The target was a thiol methyltransferase from the leotiomyceta group of fungi, possibly a single domain of the full protein. Its site spanned helix, strand and loop, and offered both nonpolar surface and charged side chains. The starting design was a helical minibinder of 67 residues.

Target sequence: MTAPTNIDPKDVQAHLAQFKGDKYRDGWASLWDKGNGLPWDKGFPNPALEDALVQRRATIGGAIGQDAQGQSYRRKALVPGCGRGVDVLLLASFGFDAYGLEYSATAVEACKKEQAENHSWYRVRDQSIGQGNVTFIQGDFFDDAWLQKIGVALNGFDIIYDYTFFCALDPSMRPKWALRHTQLLSPSPAGNLICLEFPRHKDPKAAGPPYPSSSEAYMEHLSHPGEDIPYNEQGLIKQDPLRAPSKAGLERVAYWQPERTHETGQGENGKIEDRVSIWRRRN

Starting binder sequence: MGYDPSKMSPEELEDFRKQEALFRKFVPELKRIKEESEAEFEAAMKAFADYTGISREYLDGLYEELQ

In silico complex, binder last:
Amino acid sequence: MTAPTNIDPKDVQAHLAQFKGDKYRDGWASLWDKGNGLPWDKGFPNPALEDALVQRRATIGGAIGQDAQGQSYRRKALVPGCGRGVDVLLLASFGFDAYGLEYSATAVEACKKEQAENHSWYRVRDQSIGQGNVTFIQGDFFDDAWLQKIGVALNGFDIIYDYTFFCALDPSMRPKWALRHTQLLSPSPAGNLICLEFPRHKDPKAAGPPYPSSSEAYMEHLSHPGEDIPYNEQGLIKQDPLRAPSKAGLERVAYWQPERTHETGQGENGKIEDRVSIWRRRN
Amino acid sequence: MGYDPSKMSPEELEDFRKQEALFRKFVPELKRIKEESEAEFEAAMKAFADYTGISREYLDGLYEELQ
Repeated sequence: MTAPTNIDPKDVQAHLAQFKGDKYRDGWASLWDKGNGLPWDKGFPNPALEDALVQRRATIGGAIGQDAQGQSYRRKALVPGCGRGVDVLLLASFGFDAYGLEYSATAVEACKKEQAENHSWYRVRDQSIGQGNVTFIQGDFFDDAWLQKIGVALNGFDIIYDYTFFCALDPSMRPKWALRHTQLLSPSPAGNLICLEFPRHKDPKAAGPPYPSSSEAYMEHLSHPGEDIPYNEQGLIKQDPLRAPSKAGLERVAYWQPERTHETGQGENGKIEDRVSIWRRRN
Repeated sequence: MGYDPSKMSPEELEDFRKQEALFRKFVPELKRIKEESEAEFEAAMKAFADYTGISREYLDGLYEELQ
């Protein structure tokens, strides 16, 4: 059996160009309906996430938290735009109650298949706390209906992992994307948004998806969620460190180059271009 | 934390130099702010330290060097 042929990125871009505004997510859903060979579907978790969960435990915390009464609880982790759910399964293997959110019903079915067929690849990392629950849900990241279906309150996720989701969005959606994270992320210091920043090395004027996604864009949008952020004619963020973060803004508490990432996050000579950042709600 | 370039990886140094260059770019505006209000200057320097992750002490040194 030969591996499926990946869809040409130009064909993805041409397809999505037909879908405007509120219909853009329908364009993504229809790409999933086309089946195998999707360029963003890597088939395994990004090793940068695994490494972060191990090496940055002092910042991110483990899967078991303590509530205000000192009672243990299993922390909730969300992966928006989870694709076939490999990162969700990784998070559950660390013991988190892990949630995968996808707009595409076909992607949600791919998640269930990945779990059923490949669960042995996601070995329990700590037998004393076990694997967390896994929930895959179809829903729109930007509305609340899916939260109600799973019984999770606003600001109810202690971990959110954002990878290949930011760069999949039309850049005009970036203010809403940032604002939505502030509505989903639990209070500091328990709530940690982990962004795997990709593709940072793409020409800032290049067409997407994936749209060029600089660390400066993450910084400005997450510091000023819901607000307009200026870009110059070269597609670069006009950074404004003197503009005070909004009250809803997130604070970057860590930023580093991962030691390992997917091949697509590497530039010339294997130079790792990806960065990982961790964000918390401001006190 | 010391900001010793010889102890940074090439990639850490690249990121640090970007943040330092950003600060240097804003020094003329910071000077104008200080001339108008010491309180606004203090707030701006704190904002830069928070934004860049560079210590206030280091940024104070850079500011003075560029006067």

All structures and outcomes described here were predicted by computation, and none was measured.

In the starting model, the binder's first helix formed salt bridges from Glu14, Asp15 and Lys18 to the target's Lys271, Arg275 and Glu216, respectively, while its Glu11 rested against target Gln257. Binder Leu22, Phe26 and Phe48 gathered around a target loop comprising Gln239, Asp240, Pro241 and Leu242. From the second helix, binder Tyr51 lay against target Met219, Glu220 and Pro241 and hydrogen-bonded to Glu220 and Gln239. This design served as the first lead, and each variant was made from the current lead and compared with it.

The variant carrying methionine 1 to phenylalanine was predicted to roughly match the current lead in binding the target. Met1, in the binder's N-terminal loop, had no stable contact, and the phenylalanine only grazed target Val253, although binder Ser9 gained a hydrogen bond to target Gln257. So glancing a contact presumably buried little of the ring. The replacement was not adopted.

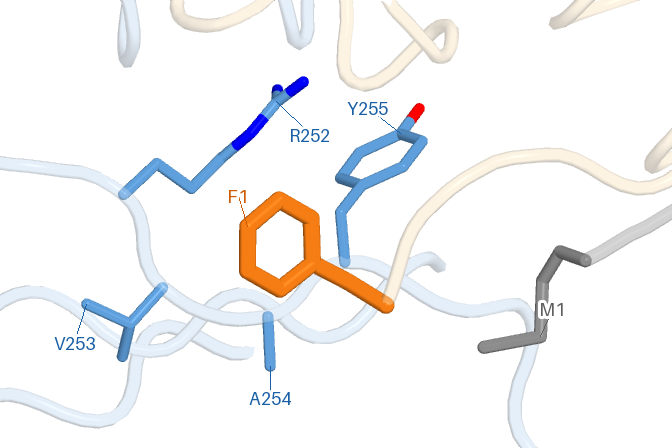
Methionine 1 to phenylalanine near target Arg252, Val253, Ala254 and Tyr255, with the old binder laid onto the new pose, the old side chain gray, the new one orange and target residues blue. Dashes in these pictures mark polar contacts in a single prediction; a bond that most other predictions lack is treated as absent in the text.

Compared with the current lead, the binder carrying alanine 44 to valine showed a large loss of predicted affinity. Ala44, in the second helix, had lightly touched target Leu242, whereas the variant could not be placed on the target with confidence. Valine branches close to the backbone and suits a helix less well than alanine, so crowding or helix strain may have been responsible. Alanine was kept.

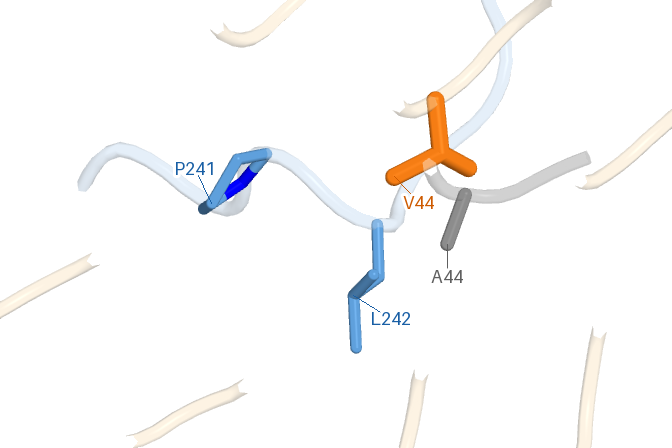
Alanine 44 to valine, with target Pro241 and Leu242.

Aspartate 15 to serine and phenylalanine 26 to tyrosine, placed together in the current lead, appeared highly unfavorable to predicted binding. In the first helix, Asp15 had paired with target Arg275, and Phe26 had lain against target Pro241 and Leu242. No reliable bound arrangement emerged for the variant. Serine removed a complementary charge, and tyrosine brought a hydroxyl to a nonpolar contact. Either could have been costly, but their effects could not be separated, and both were discarded.

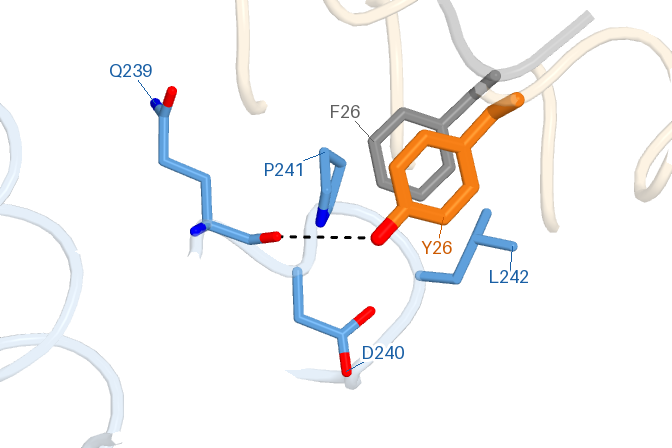
Phenylalanine 26 to tyrosine, with the target loop from Gln239 to Leu242.

Carrying tyrosine 51 to methionine, the binder formed a modelled interaction far weaker than that of the current lead. The tyrosine had combined packing against target Met219, Glu220 and Pro241 with hydrogen bonds to Glu220 and Gln239. With methionine, the binder's position became uncertain. A flexible chain lacking both ring and hydroxyl may have been a poor fit for this partly polar site, and the lead was unchanged.

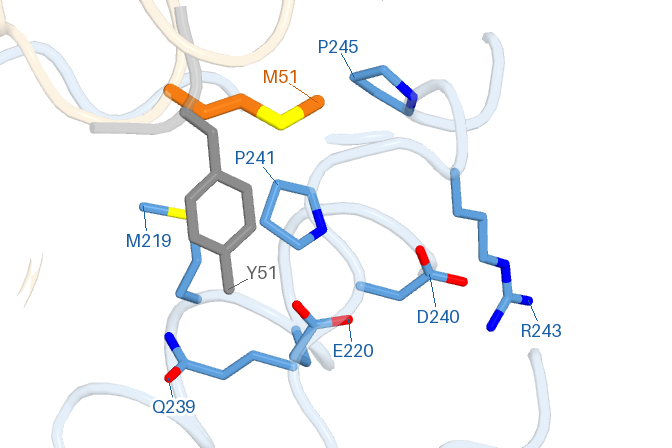
Tyrosine 51 to methionine, with the variant laid onto the earlier design's pose near target Met219, Glu220, Gln239 and Pro241.

The variant with phenylalanine 48 to methionine was predicted to outperform the current lead. Both side chains, projecting from the second helix, packed against target Pro241 and Leu242, so no new partner accounted for the gain. Methionine may have followed the contour of these nonpolar residues more closely than a rigid ring could. This variant became the current lead.

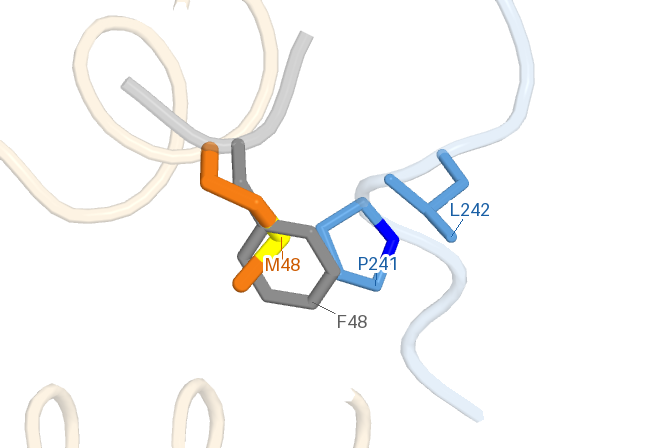
Phenylalanine 48 to methionine, with target Pro241 and Leu242.

Relative to that lead, the binder carrying serine 9 to threonine and glutamate 11 to glycine showed a gain in computed affinity. In the loop preceding the first helix, threonine preserved the hydrogen bond that serine now made to target Gln257. Glycine gave up the glutamate's packing against target Gln257 and Lys271 but retained its backbone hydrogen bond to Arg275.

Nearby, binder Glu12 gained a hydrogen bond to the backbone of target Gln257, and binder Asp15 gained one to target Tyr255. Binder Lys18 also no longer sat close to the like charge of target Arg200. The helix may have settled into a better position, although neither replacement could be credited alone. Both were carried forward.

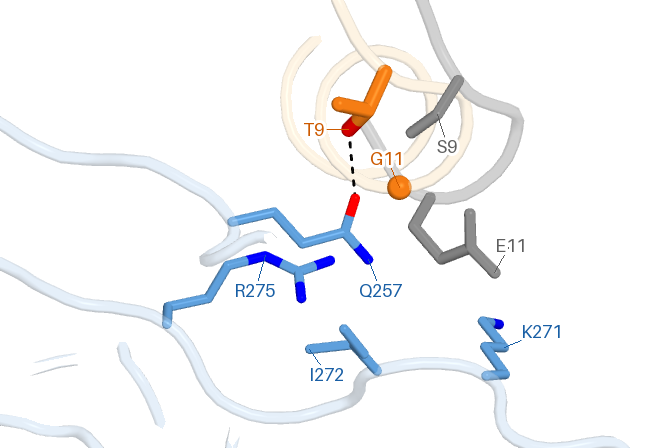
Glutamate 11 to glycine and serine 9 to threonine, with target Gln257, Lys271, Ile272 and Arg275.

Glycine 11 to phenylalanine seemed largely inconsequential for predicted binding when placed in the current lead. In place of glycine's backbone hydrogen bond, the ring packed against target Tyr255, Trp256, Gln257 and Arg275. Binder Lys18 paired with target Glu216, and binder Leu30 and Ala47 reached target Leu242. However, binder Thr9 and Glu12 lost their hydrogen bonds to target Gln257. The gains and losses apparently cancelled, and glycine stayed.

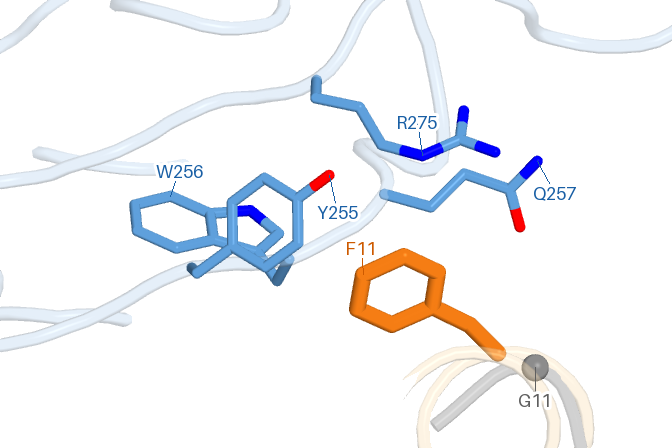
Glycine 11 to phenylalanine, with the old binder laid onto the new pose beside target Tyr255, Trp256, Gln257 and Arg275.

With tyrosine 51 to leucine, the binder formed a predicted interaction about as strong as that of the current lead. Leucine still packed against target Gln239 and Pro241 but gave up the tyrosine's hydrogen bonds and its reach to Met219 and Glu220. Some packing by binder Leu22 and Met48 was also lost. In possible compensation, binder Gln19 hydrogen-bonded to target Glu216 and Gln239, and binder Lys18 paired with Glu216.

The tyrosine's hydrogen bonds were therefore dispensable in this model. Because methionine had been tried in an earlier lead, the contrast with leucine could reflect either side-chain shape or the intervening replacements. Tyrosine was retained.

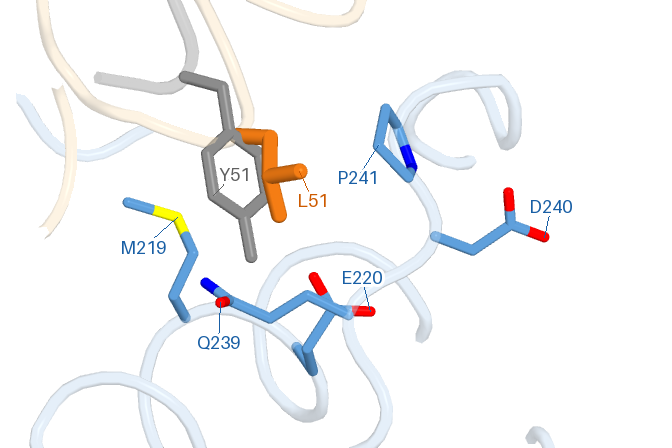
Tyrosine 51 to leucine, with target Met219, Glu220, Gln239, Asp240 and Pro241.

The binder bearing leucine 22 to tyrosine was predicted to underperform the current lead by a wide margin. Both residues, midway along the first helix, rested on target Gln239 and Pro241, so the contacts did not explain the decline. The larger ring may have fitted poorly, or its hydroxyl may have been buried without a partner. Leucine remained.

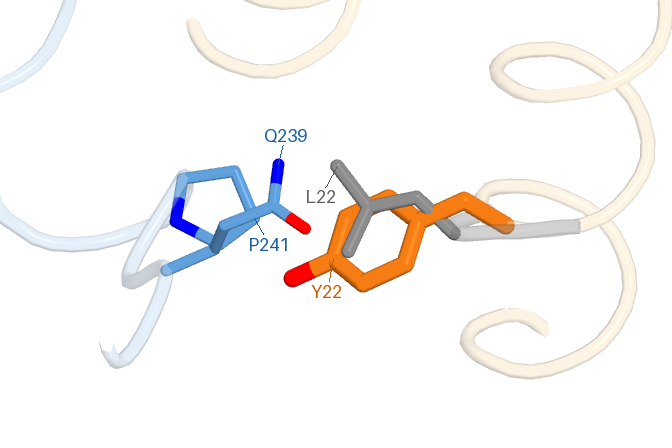
Leucine 22 to tyrosine, with target Gln239 and Pro241.

Against the current lead, the variant with glutamate 14 to tryptophan showed a steep loss of predicted affinity. The glutamate had formed a salt bridge with target Lys271, whereas the indole found no lasting partner. The pairing of binder Lys18 with target Glu216 reappeared but evidently did not compensate. Position 14 seemed better served by a negative charge than by aromatic bulk, and the replacement was dropped.

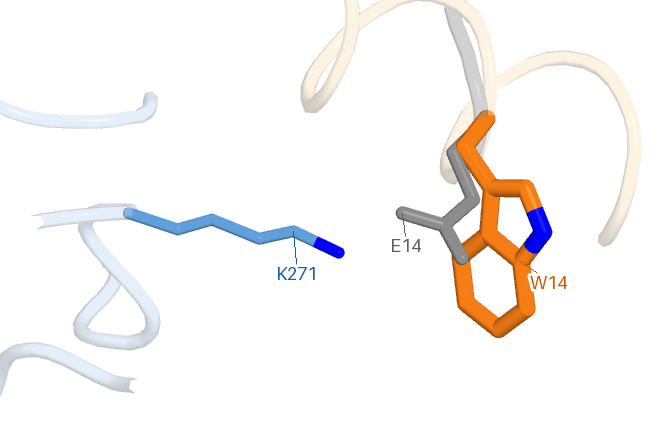
Glutamate 14 to tryptophan, with target Lys271.

Alanine 44 to serine appeared to make little difference to the computed binding of the current lead. Serine brushed target Leu242 just as alanine had, and binder Leu30 came into contact with the same residue. Small size may have mattered more than polarity here, consistent with the poor result for valine. The lead kept its alanine.

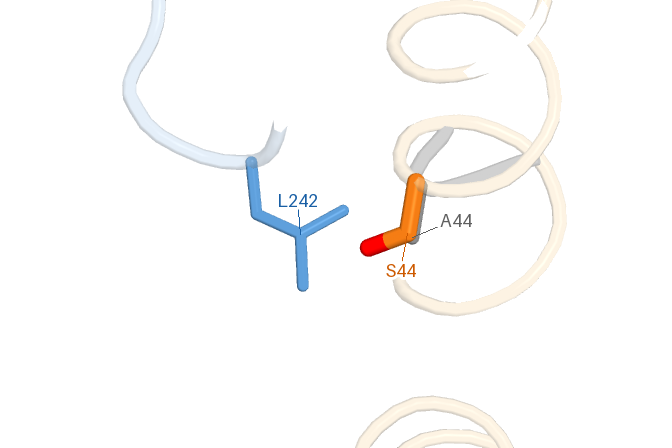
Alanine 44 to serine, with target Leu242.

Carrying glutamate 12 to tyrosine and glutamate 14 to aspartate, the binder formed a weaker modelled interaction than the current lead. Glu12 had packed against target Gln257 and hydrogen-bonded to its backbone, while the tyrosine only skimmed target Tyr255. Aspartate preserved the salt bridge to target Lys271. The lost contacts at position 12 were a plausible cause, but a penalty from the shorter acid could not be excluded. Neither replacement was kept.

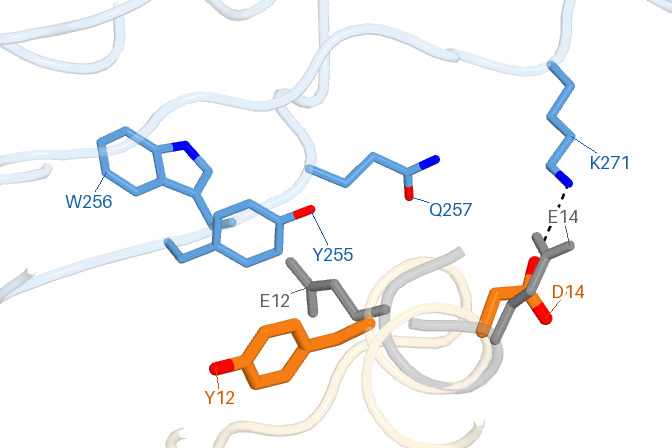
Glutamate 12 to tyrosine and glutamate 14 to aspartate, with target Tyr255, Trp256, Gln257 and Lys271.

The variant with glycine 11 to tyrosine was predicted to bind less well than the current lead. The ring lay against target Trp256 and Gln257, and the backbone hydrogen bond to Arg275 disappeared. As with phenylalanine, binder Thr9 and Glu12 lost their hold on target Gln257, while binder Lys18 and Leu30 gained contacts with target Glu216 and Leu242, respectively. Tyrosine, however, did not pack against Tyr255 or Arg275, and Lys18 also approached the positive charge of target Arg200. These differences may have tipped an even exchange into a loss, and glycine was retained.

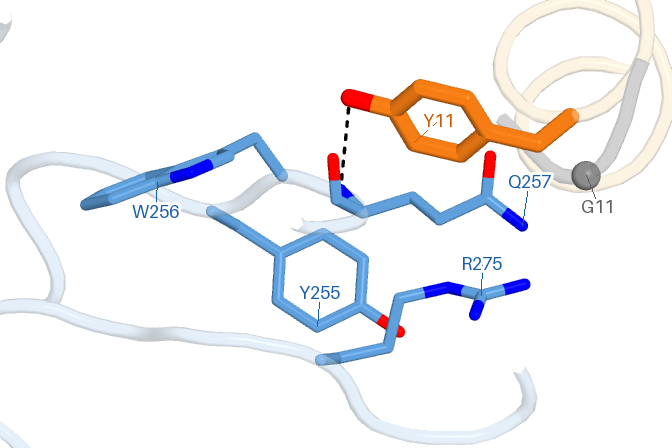
Glycine 11 to tyrosine, with target Tyr255, Trp256, Gln257 and Arg275.

In comparison with the current lead, the binder carrying alanine 44 to phenylalanine showed a loss of predicted affinity. The ring turned a marginal contact with target Leu242 into fuller packing, but its bulk may have disturbed the surrounding fit. The penalty was milder than that of valine in the starting design, so size alone was unlikely to explain both results. Alanine again stayed.

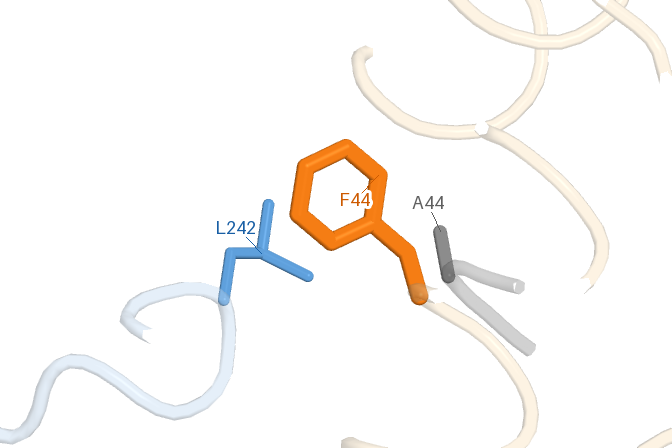
Alanine 44 to phenylalanine, with target Leu242.

Glutamine 19 to lysine, introduced into the current lead, appeared unfavorable to predicted binding. This first-helix glutamine had made only slight contact with target Gln239, whereas lysine placed a positive charge near target Arg252. Binder Lys18 paired with target Glu216 but also neared Arg200, and binder Glu12 and Asp15 lost their hydrogen bonds to target Gln257 and Tyr255. Repulsion may have unsettled the polar face of the helix. The replacement was not carried forward.

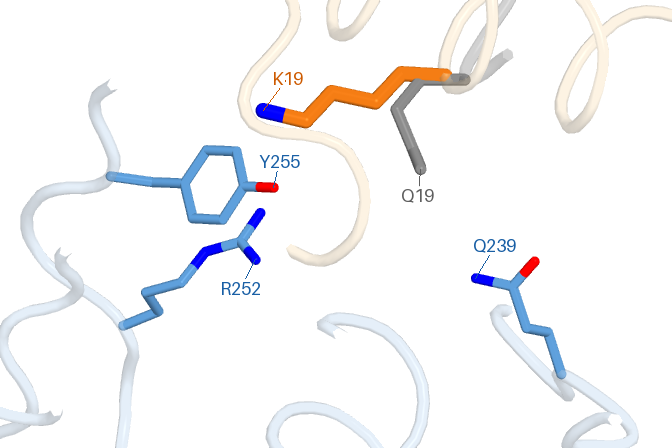
Glutamine 19 to lysine, with target Gln239, Arg252 and Tyr255.

With methionine 1 to phenylalanine, now tried in the current lead, the binder formed a stronger predicted interaction with the target. Where methionine had lacked a steady partner, Phe1 lay along the target strand formed by Arg252, Val253, Ala254 and Tyr255, making a backbone-to-backbone hydrogen bond with Arg252. Binder Tyr3 also settled against target Tyr255, and backbone hydrogen bonds appeared between binder Gly11 and target Gln257 and between binder Tyr51 and target Arg252.

The same replacement had made little difference in the starting design. The intervening changes may have positioned the N-terminal loop so that the ring could anchor it. This variant became the lead.

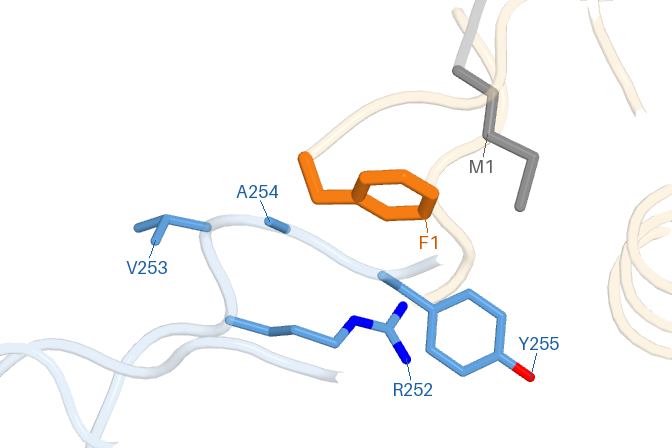
Methionine 1 to phenylalanine, with the old binder laid onto the new pose along target Arg252, Val253, Ala254 and Tyr255.

The best design overall thus combined methionine 1 to phenylalanine, serine 9 to threonine, glutamate 11 to glycine and phenylalanine 48 to methionine. It was predicted to bind far better than the starting design, and its interface was modelled with confidence.

Final binder sequence: FGYDPSKMTPGELEDFRKQEALFRKFVPELKRIKEESEAEFEAAMKAMADYTGISREYLDGLYEELQ

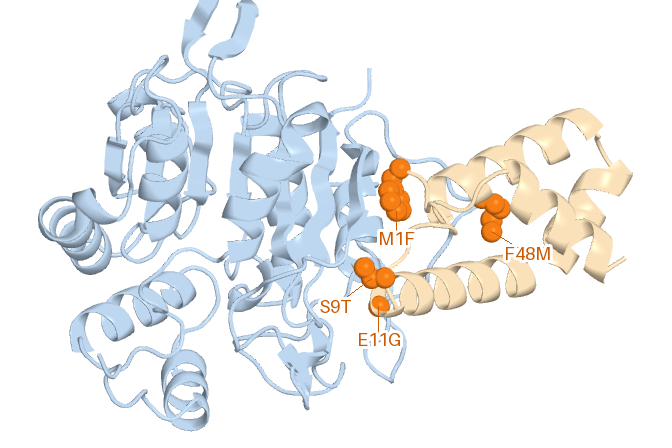
The whole final complex, with the target pale blue, the binder pale orange and the side chains that differ from the start shown as orange spheres.

For this target, the predictions favored well-fitted nonpolar side chains around its Pro241 and Leu242, supplied by binder Leu22, Phe26 and Met48, with a small alanine or serine at position 44. Binder Tyr51 linked this patch to the target helix bearing Met219 and Glu220, although leucine was a comparable alternative in a later lead. The target's basic residues were best met by acids, with binder Glu14 facing Lys271 and binder Asp15 facing Arg200 and Arg275, while binder Lys18 complemented target Glu216. Around target Gln257, the models favored hydrogen bonding from binder Thr9, Gly11 and Glu12, and in that setting a phenylalanine at position 1 to cover the adjoining strand.

The predictions argued against tyrosine at binder positions 11 and 22, valine or phenylalanine at 44, methionine at 51, tryptophan in place of the acid at 14, and a positive charge at 19 near target Arg252. Added aromatic surface was favored only where it engaged the target while leaving the neighboring polar contacts intact.